Designing a minibinder against ZapA

The target is the bacterial cell division protein ZapA.

Target sequence: MEIRYSNTETRMYYHKVVGKVFKILPISEDFPETVNHYIYDLIGELHGSLGMLSKKSDKVCLMSVINYLNHLIETDCSAGDLKSTVFECIRLVKILAGEDT

Starting binder: MSEEEKLEKLREAFEDLTVALWRYQQGKDKEEVVEKLKELIEELKKRVEEVKDYDSPEVKAFKKLVEEFTEFLKTKKVSEDLFKQLSKIWRLLA

Backbone model:
Amino acid sequence: MEIRYSNTETRMYYHKVVGKVFKILPISEDFPETVNHYIYDLIGELHGSLGMLSKKSDKVCLMSVINYLNHLIETDCSAGDLKSTVFECIRLVKILAGEDT
Amino acid sequence: MSEEEKLEKLREAFEDLTVALWRYQQGKDKEEVVEKLKELIEELKKRVEEVKDYDSPEVKAFKKLVEEFTEFLKTKKVSEDLFKQLSKIWRLLA
Repeated sequence: MEIRYSNTETRMYYHKVVGKVFKILPISEDFPETVNHYIYDLIGELHGSLGMLSKKSDKVCLMSVINYLNHLIETDCSAGDLKSTVFECIRLVKILAGEDT
Repeated sequence: MSEEEKLEKLREAFEDLTVALWRYQQGKDKEEVVEKLKELIEELKKRVEEVKDYDSPEVKAFKKLVEEFTEFLKTKKVSEDLFKQLSKIWRLLA
């Protein structure tokens, strides 16, 4: 079986990831005791998706997202720092989704 | 085969294996993906054997990864230890 997604399918996947990253904000407000578990699971999923990226620049972009998310787990960020970090992650994932300008 | 070529094949085997694991986590076609995972784990074992004498942090990490994937095949569960090992290897390759 072919295990790798096409370029189009890969972009569609990262469109879904944008939504998953965005959900960190309402989870942190409504279910703060679970937000680190949610972020941890997202990090694991994103590590798996690194192998689908052929370009080194795209791998670096995704590794930057993973590093930002690890930072959120490793520190008790203020609500402002959390929001800023989440939106920076969204910007980077949109590049992978082909939404850059 | 040269040392660089062996390490490149090891990286390729690792990347293919991580994609197959990610496919497994998506839940579609699990039986086919498990059979593909078995094939890719055997390829990873082969590539690790080819570089086992290098005694580097990278090779040690790949040996541990083979152990973690072997356990995964028995349990069908993606453990925290497996994710930690994947993260460690990605950082070493970066």

Structures and outcomes alike are computed rather than measured, with each effect judged by comparing modelled interfaces.

1. Problem: The starting binder, our first reference, has no reliable pose, so its contacts are unknown. What follows from T18A in its helix 1 and A94I at its tail? Solution: The variant is predicted to bind more weakly. It too lacks a dependable pose, so contacts offer no explanation.

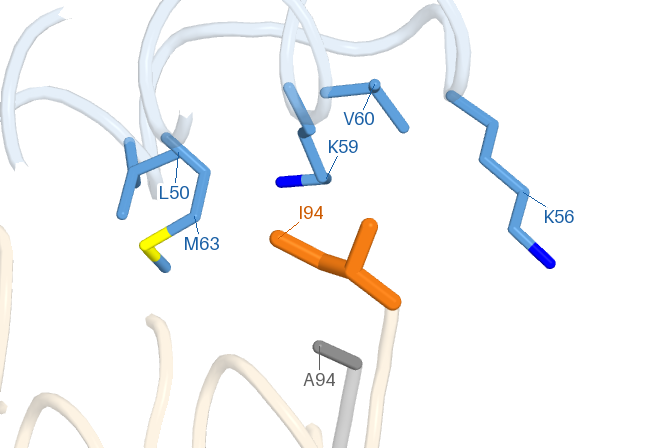
A94I near target L50, K56, K59, V60 and M63, with the old side chain gray, the new orange and target residues blue. These views use one predicted model apiece and draw its polar contacts as dashes; only those that persist from model to model count as bonds in the text.

2. Problem: What does V19H, replacing a small hydrophobic side chain in helix 1 with a polar ring, do? Solution: Predicted affinity stays about level, and the change is not kept. A pose does emerge, with H19 touching target Y5, G51 and M52 and hydrogen-bonding to Y5 and the G48 backbone.

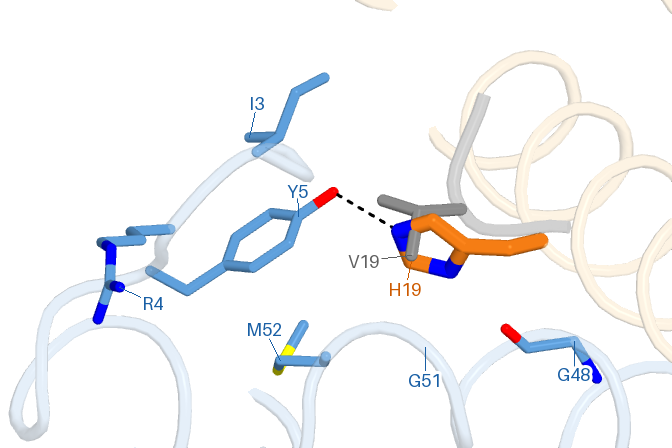
V19H beside target Y5, G48, G51 and M52.

3. Problem: In helix 1, E15Y swaps an acid for a ring and W22F shrinks a ring. How does the pair fare? Solution: Computed binding goes down. The placement is too uncertain to say why.

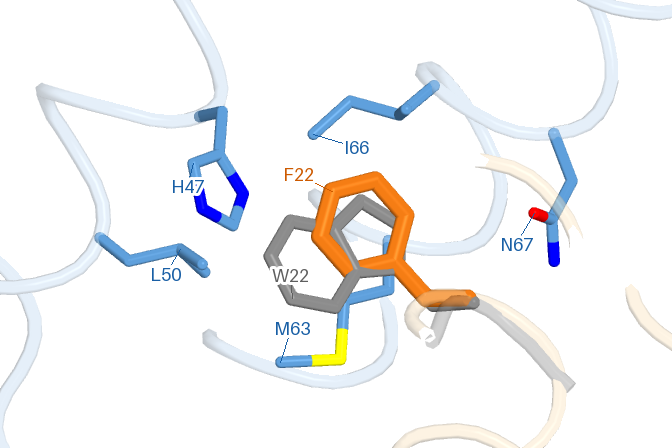
W22F near target H47, L50 and M63, with the old binder overlaid on the new pose.

4. Problem: What happens when K77L makes a charged loop position hydrophobic? Solution: The change is predicted to weaken binding. Neither side chain has an identifiable partner.

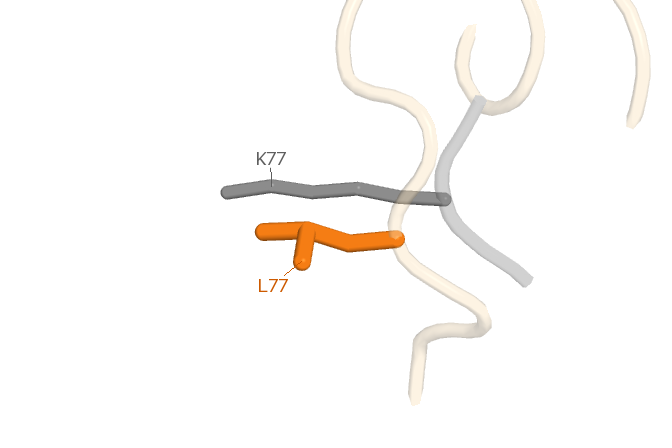
K77L, with no target residue near enough to draw.

5. Problem: Does reversing a charge in helix 4, with E80K, matter? Solution: Computed binding is about the same. The pose remains unresolved, and the reference stands.

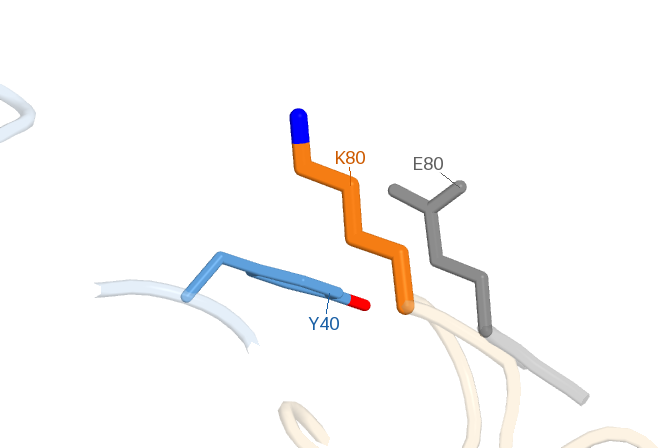
E80K beside target Y40.

6. Problem: What does T18A do alone, removing a hydroxyl and a methyl from helix 1? Solution: Predicted affinity decreases, with no trustworthy contacts to explain it. This change may therefore have contributed to the loss in variant 1.

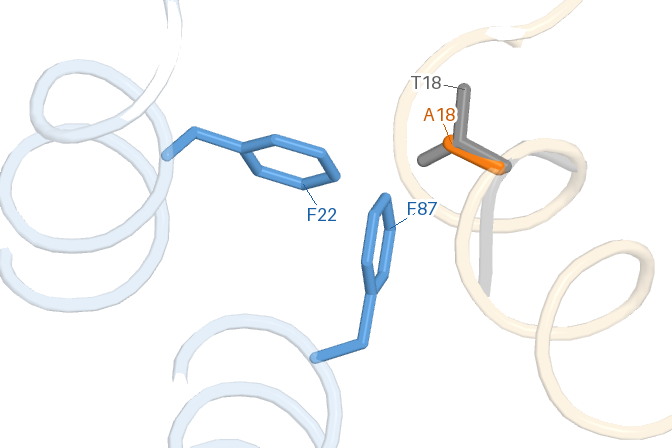
T18A near target F22 and F87, with the old binder overlaid on the new pose.

7. Problem: How do two leucines fare, E15L in helix 1 and F83L in helix 4? Solution: Together they are expected to reduce affinity. No clear pose appears, and their effects cannot be separated.

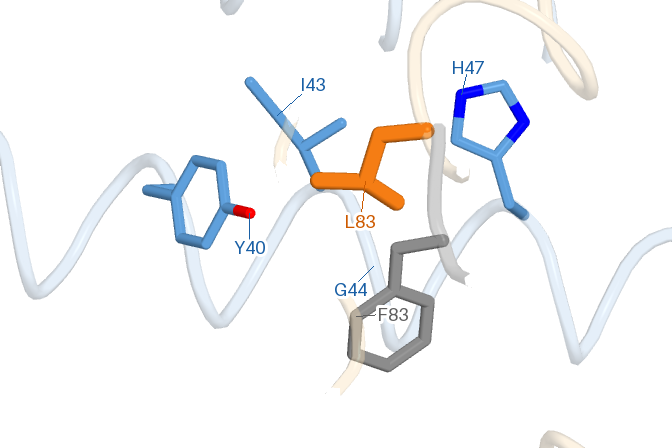
F83L near target Y40, I43, G44 and H47.

8. Problem: E15Q neutralizes a charge in helix 1, while W90H puts a smaller, more polar ring in helix 4. What results? Solution: This variant is predicted to bind more weakly. How it sits on ZapA is uncertain, leaving the cause open.

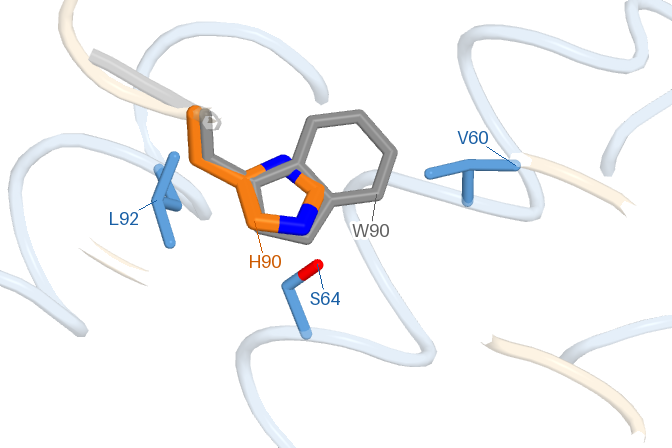
W90H near target V60, S64 and L92, with the old binder overlaid on the new pose.

9. Problem: What about shortening a helix 1 side chain with E15S and moving a branch point in helix 2 with L40I? Solution: Computed binding goes down, again without interpretable contacts. The starting binder remains the reference.

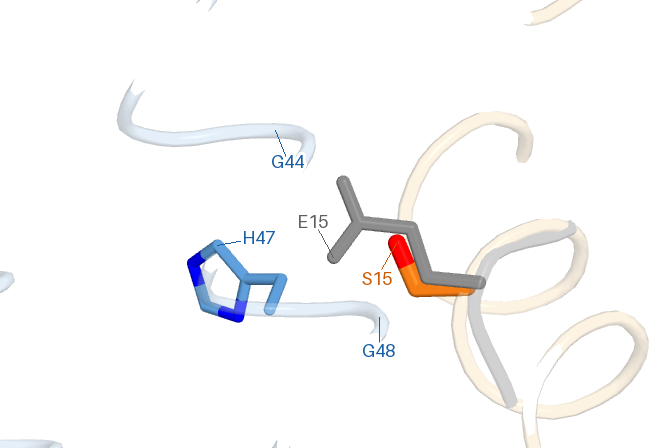
E15S near target G44, H47 and G48, with the old binder overlaid on the new pose.

10. Problem: F83T replaces a ring in helix 4 with a small polar group, and A94I enlarges the last residue. Neither old residue has known contacts. What is the effect? Solution: The variant is predicted to bind more tightly and becomes the reference. In its well-defined pose, I94 rests against target K59 and V60, while T83 grazes target Y40 and G44. Isoleucine may supply a hydrophobic anchor, and threonine may let the helices approach, but neither change is isolated.

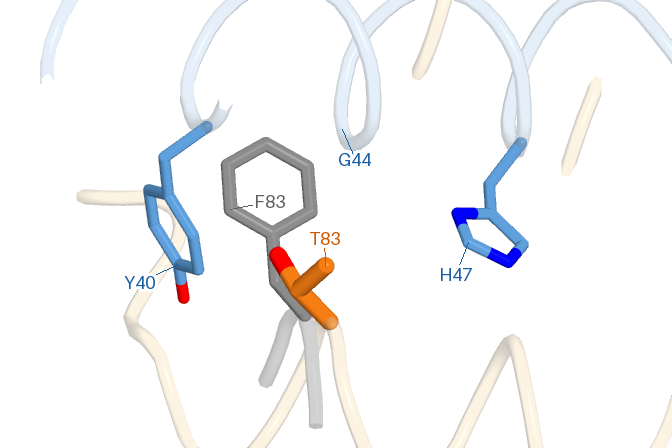
F83T beside target Y40, G44 and H47.

11. Problem: The binder's terminal I94 lies against target K59 and V60. What does I94E do, placing an acid by that lysine? Solution: Predicted affinity decreases sharply, and the pose becomes unreliable. The site probably favors hydrophobic contact with the valine and the lysine's carbon chain over a possible charge pair. I94 stays.

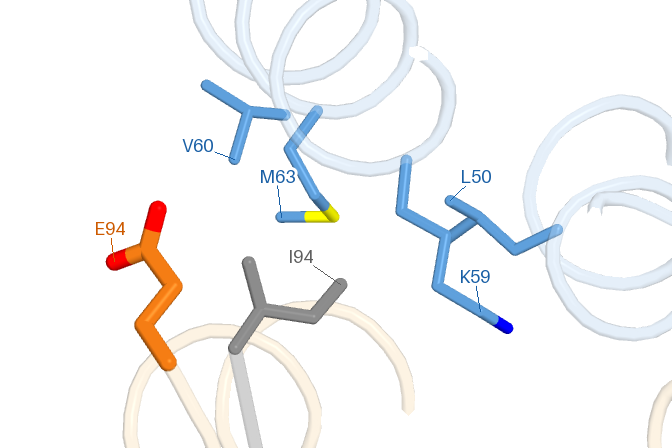
I94E near target L50, K59, V60 and M63.

12. Problem: E32 and V33, in binder helix 2, both contact target M1. What comes of E32Q with V33I? Solution: Computed binding hardly moves, and neither is kept. Q32 still meets M1 while I33 only brushes it, suggesting that this contact tolerates conservative changes.

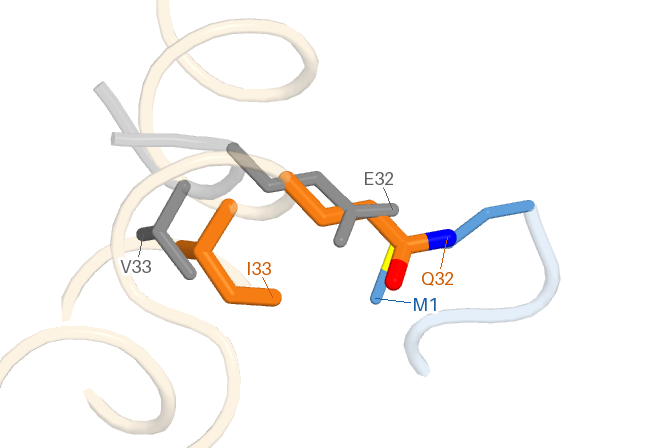
E32Q and V33I beside target M1.

13. Problem: Binder E15 in helix 1 forms a salt bridge with target K59, and binder E32 touches target M1. How do E15L and E32D fare? Solution: They are predicted to weaken binding greatly, and no dependable pose remains. Leucine cannot form the salt bridge, which may matter in this arrangement, although the shorter D32 could also contribute.

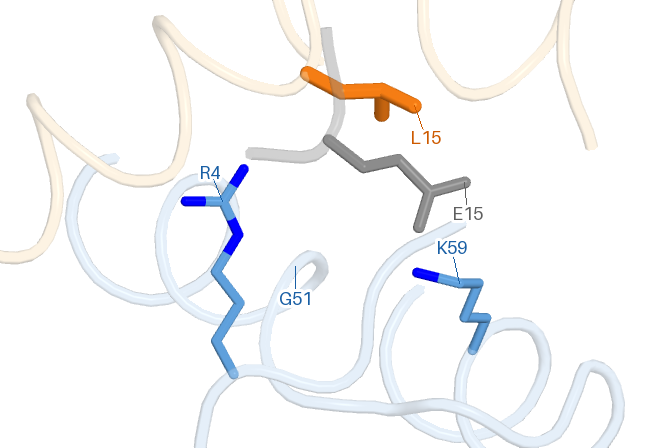
E15L near target R4, G51 and K59.

14. Problem: In helix 1, D16 makes a salt bridge with target R4, and V19 nestles against target I3, R4, G51 and M52. What do D16F and V19Q do? Solution: The pair is expected to reduce affinity, so the reference holds. With the pose now uncertain, losing the charge pair or the valine's hydrophobic fit is only a plausible cause.

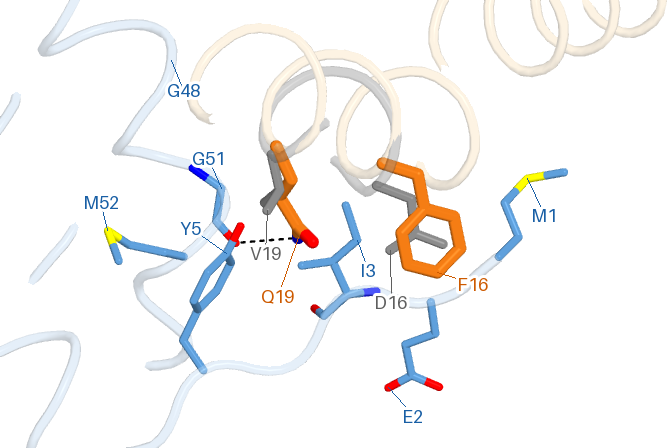
V19Q and D16F near target I3, Y5, G51 and M52.

15. Problem: Binder T18 skims target G48 and G51, and its neighbor V19 contacts target I3, R4, G51 and M52. What happens when T18A and V19H are combined on this reference? Solution: Predicted affinity increases greatly, making this the new reference. H19 hydrogen-bonds to target Y5, A18 lightly touches target G48, and the binder shifts. Its L21 now meets target G44, while its Q25 contacts target E45 and its Q26 hydrogen-bonds to that same acid. Binder E15 loses its salt bridge to target K59, and binder R23 loses its packing and backbone hydrogen bond with target I3. The smaller alanine may let helix 1 settle while histidine secures it. Neither change helped the starting binder alone, so the benefit seems to depend on their pairing, on T83 and I94, or on both.

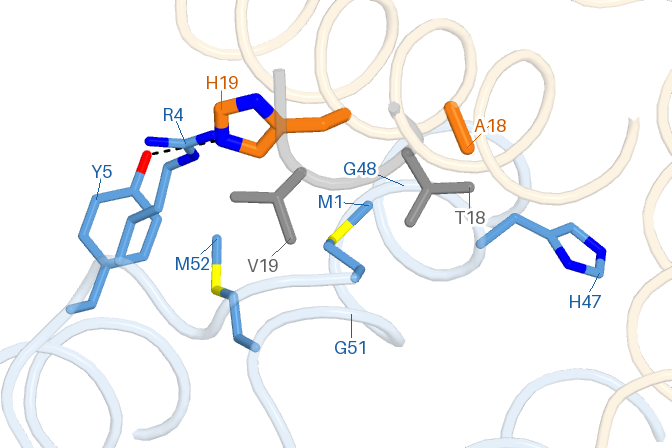
V19H and T18A near target Y5, G48, G51 and M52.

16. Problem: Q25 in helix 1 lies against target E45. How does Q25F fare beside this acid? Solution: The change is predicted to strengthen binding and joins the reference. F25 spans target D41 and E45, probably covering their carbon atoms with its broad ring. Binder W22 loses contact with target E45, and binder E80 is no longer close to target E74, which may ease repulsion.

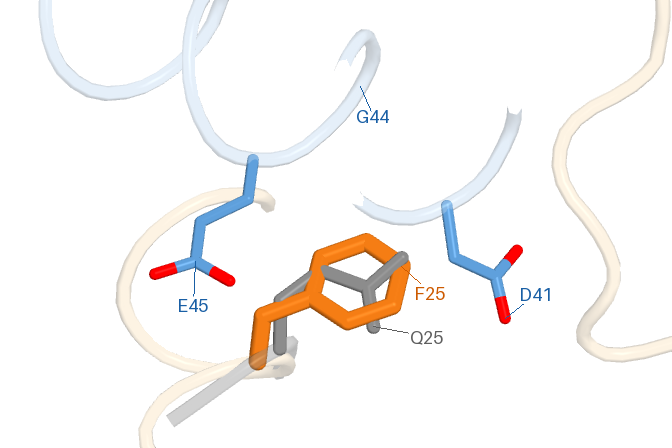
Q25F beside target D41, G44 and E45.

17. Problem: W90 in helix 4 presses against target H47 and L50 and hydrogen-bonds to the H47 backbone. What does W90F do? Solution: Predicted affinity is essentially unchanged, and W90 stays. F90 retains both packing partners without the hydrogen bond, suggesting that the ring matters more. New contacts may also compensate: binder E15 touches target M1, while target R4 gains a salt bridge from binder D16 and a hydrogen bond from binder H19.

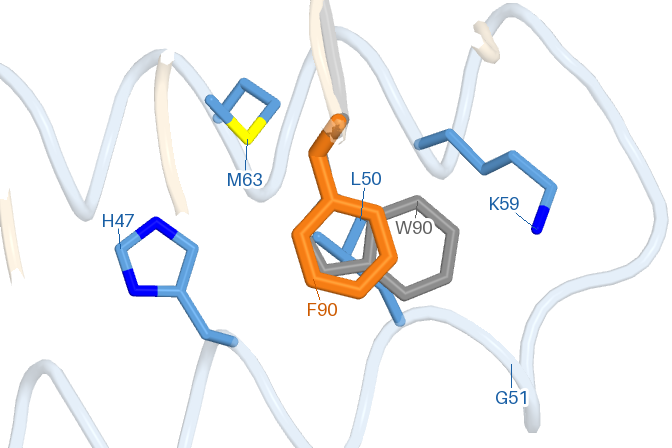
W90F near target H47, L50 and M63.

18. Problem: In helix 1, E15 now has no steady partner, and F25 covers target D41 and E45. What follows from E15R with F25L? Solution: Computed binding goes down, and the reference is retained. R15 just reaches target M1, and L25 contacts target G44 and E45. Binder W22 and Q26 gain contacts with target E45 and Y13, respectively, but the backbone of binder V78 loses its hydrogen bond to target D41. A looser hold on D41 may explain the result, though R15 cannot be excluded.

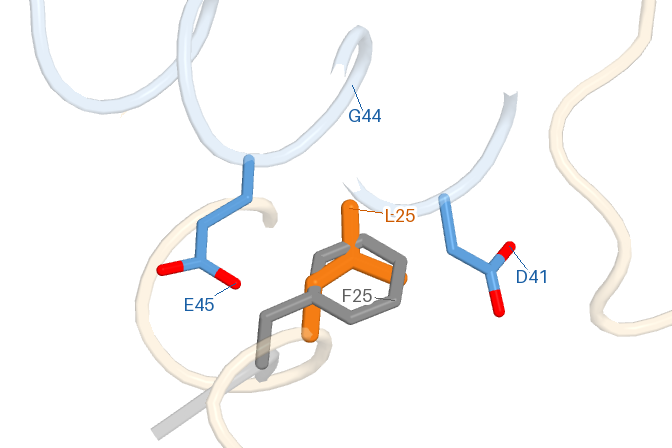
F25L beside target D41, G44 and E45.

The best design overall carries T18A, V19H, Q25F, F83T and A94I. It has a confidently modelled interface and is predicted to bind far more tightly than the start.

Final binder: MSEEEKLEKLREAFEDLAHALWRYFQGKDKEEVVEKLKELIEELKKRVEEVKDYDSPEVKAFKKLVEEFTEFLKTKKVSEDLTKQLSKIWRLLI

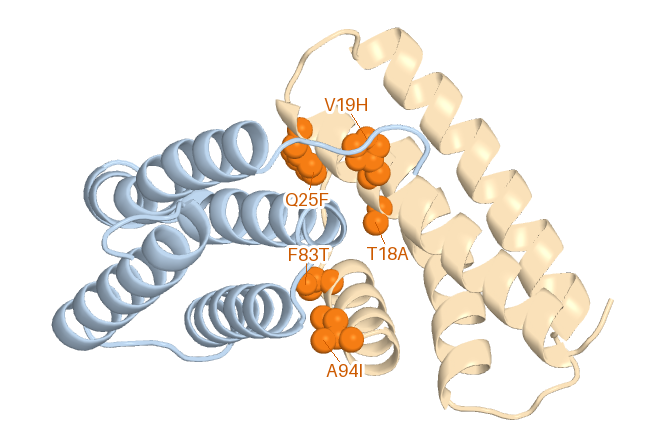
The final complex, with the target pale blue, the binder pale orange and side chains that differ from the start as orange spheres.

Along binder helix 1, the predictions favor a small A18 paired with an H19 that hydrogen-bonds to target Y5, in a binder already carrying T83 and I94. They also favor an aromatic ring at 25 over target D41 and E45. Nearby, binder L21 covers target G44, and binder Q26 hydrogen-bonds to target E45. Binder W22 lies among target Y5, Y13, G48, S49 and M52, with a hydrogen bond to Y13.

Across the rest of the modelled interface, the backbone of binder V78 bonds to target D41, and the small binder T83 meets target I43. Binder S87 and R91 hydrogen-bond to target H47 and N67, respectively. Position 90 accepts either tryptophan or phenylalanine against target H47 and L50, and a hydrophobic I94 rests on target K56, K59 and M63.

The predictions argue most clearly against an acid at binder position 94. Every variant replacing binder E15 also lowers computed binding, but always alongside another change, so that warning is tentative, as is the one against leucine at 25.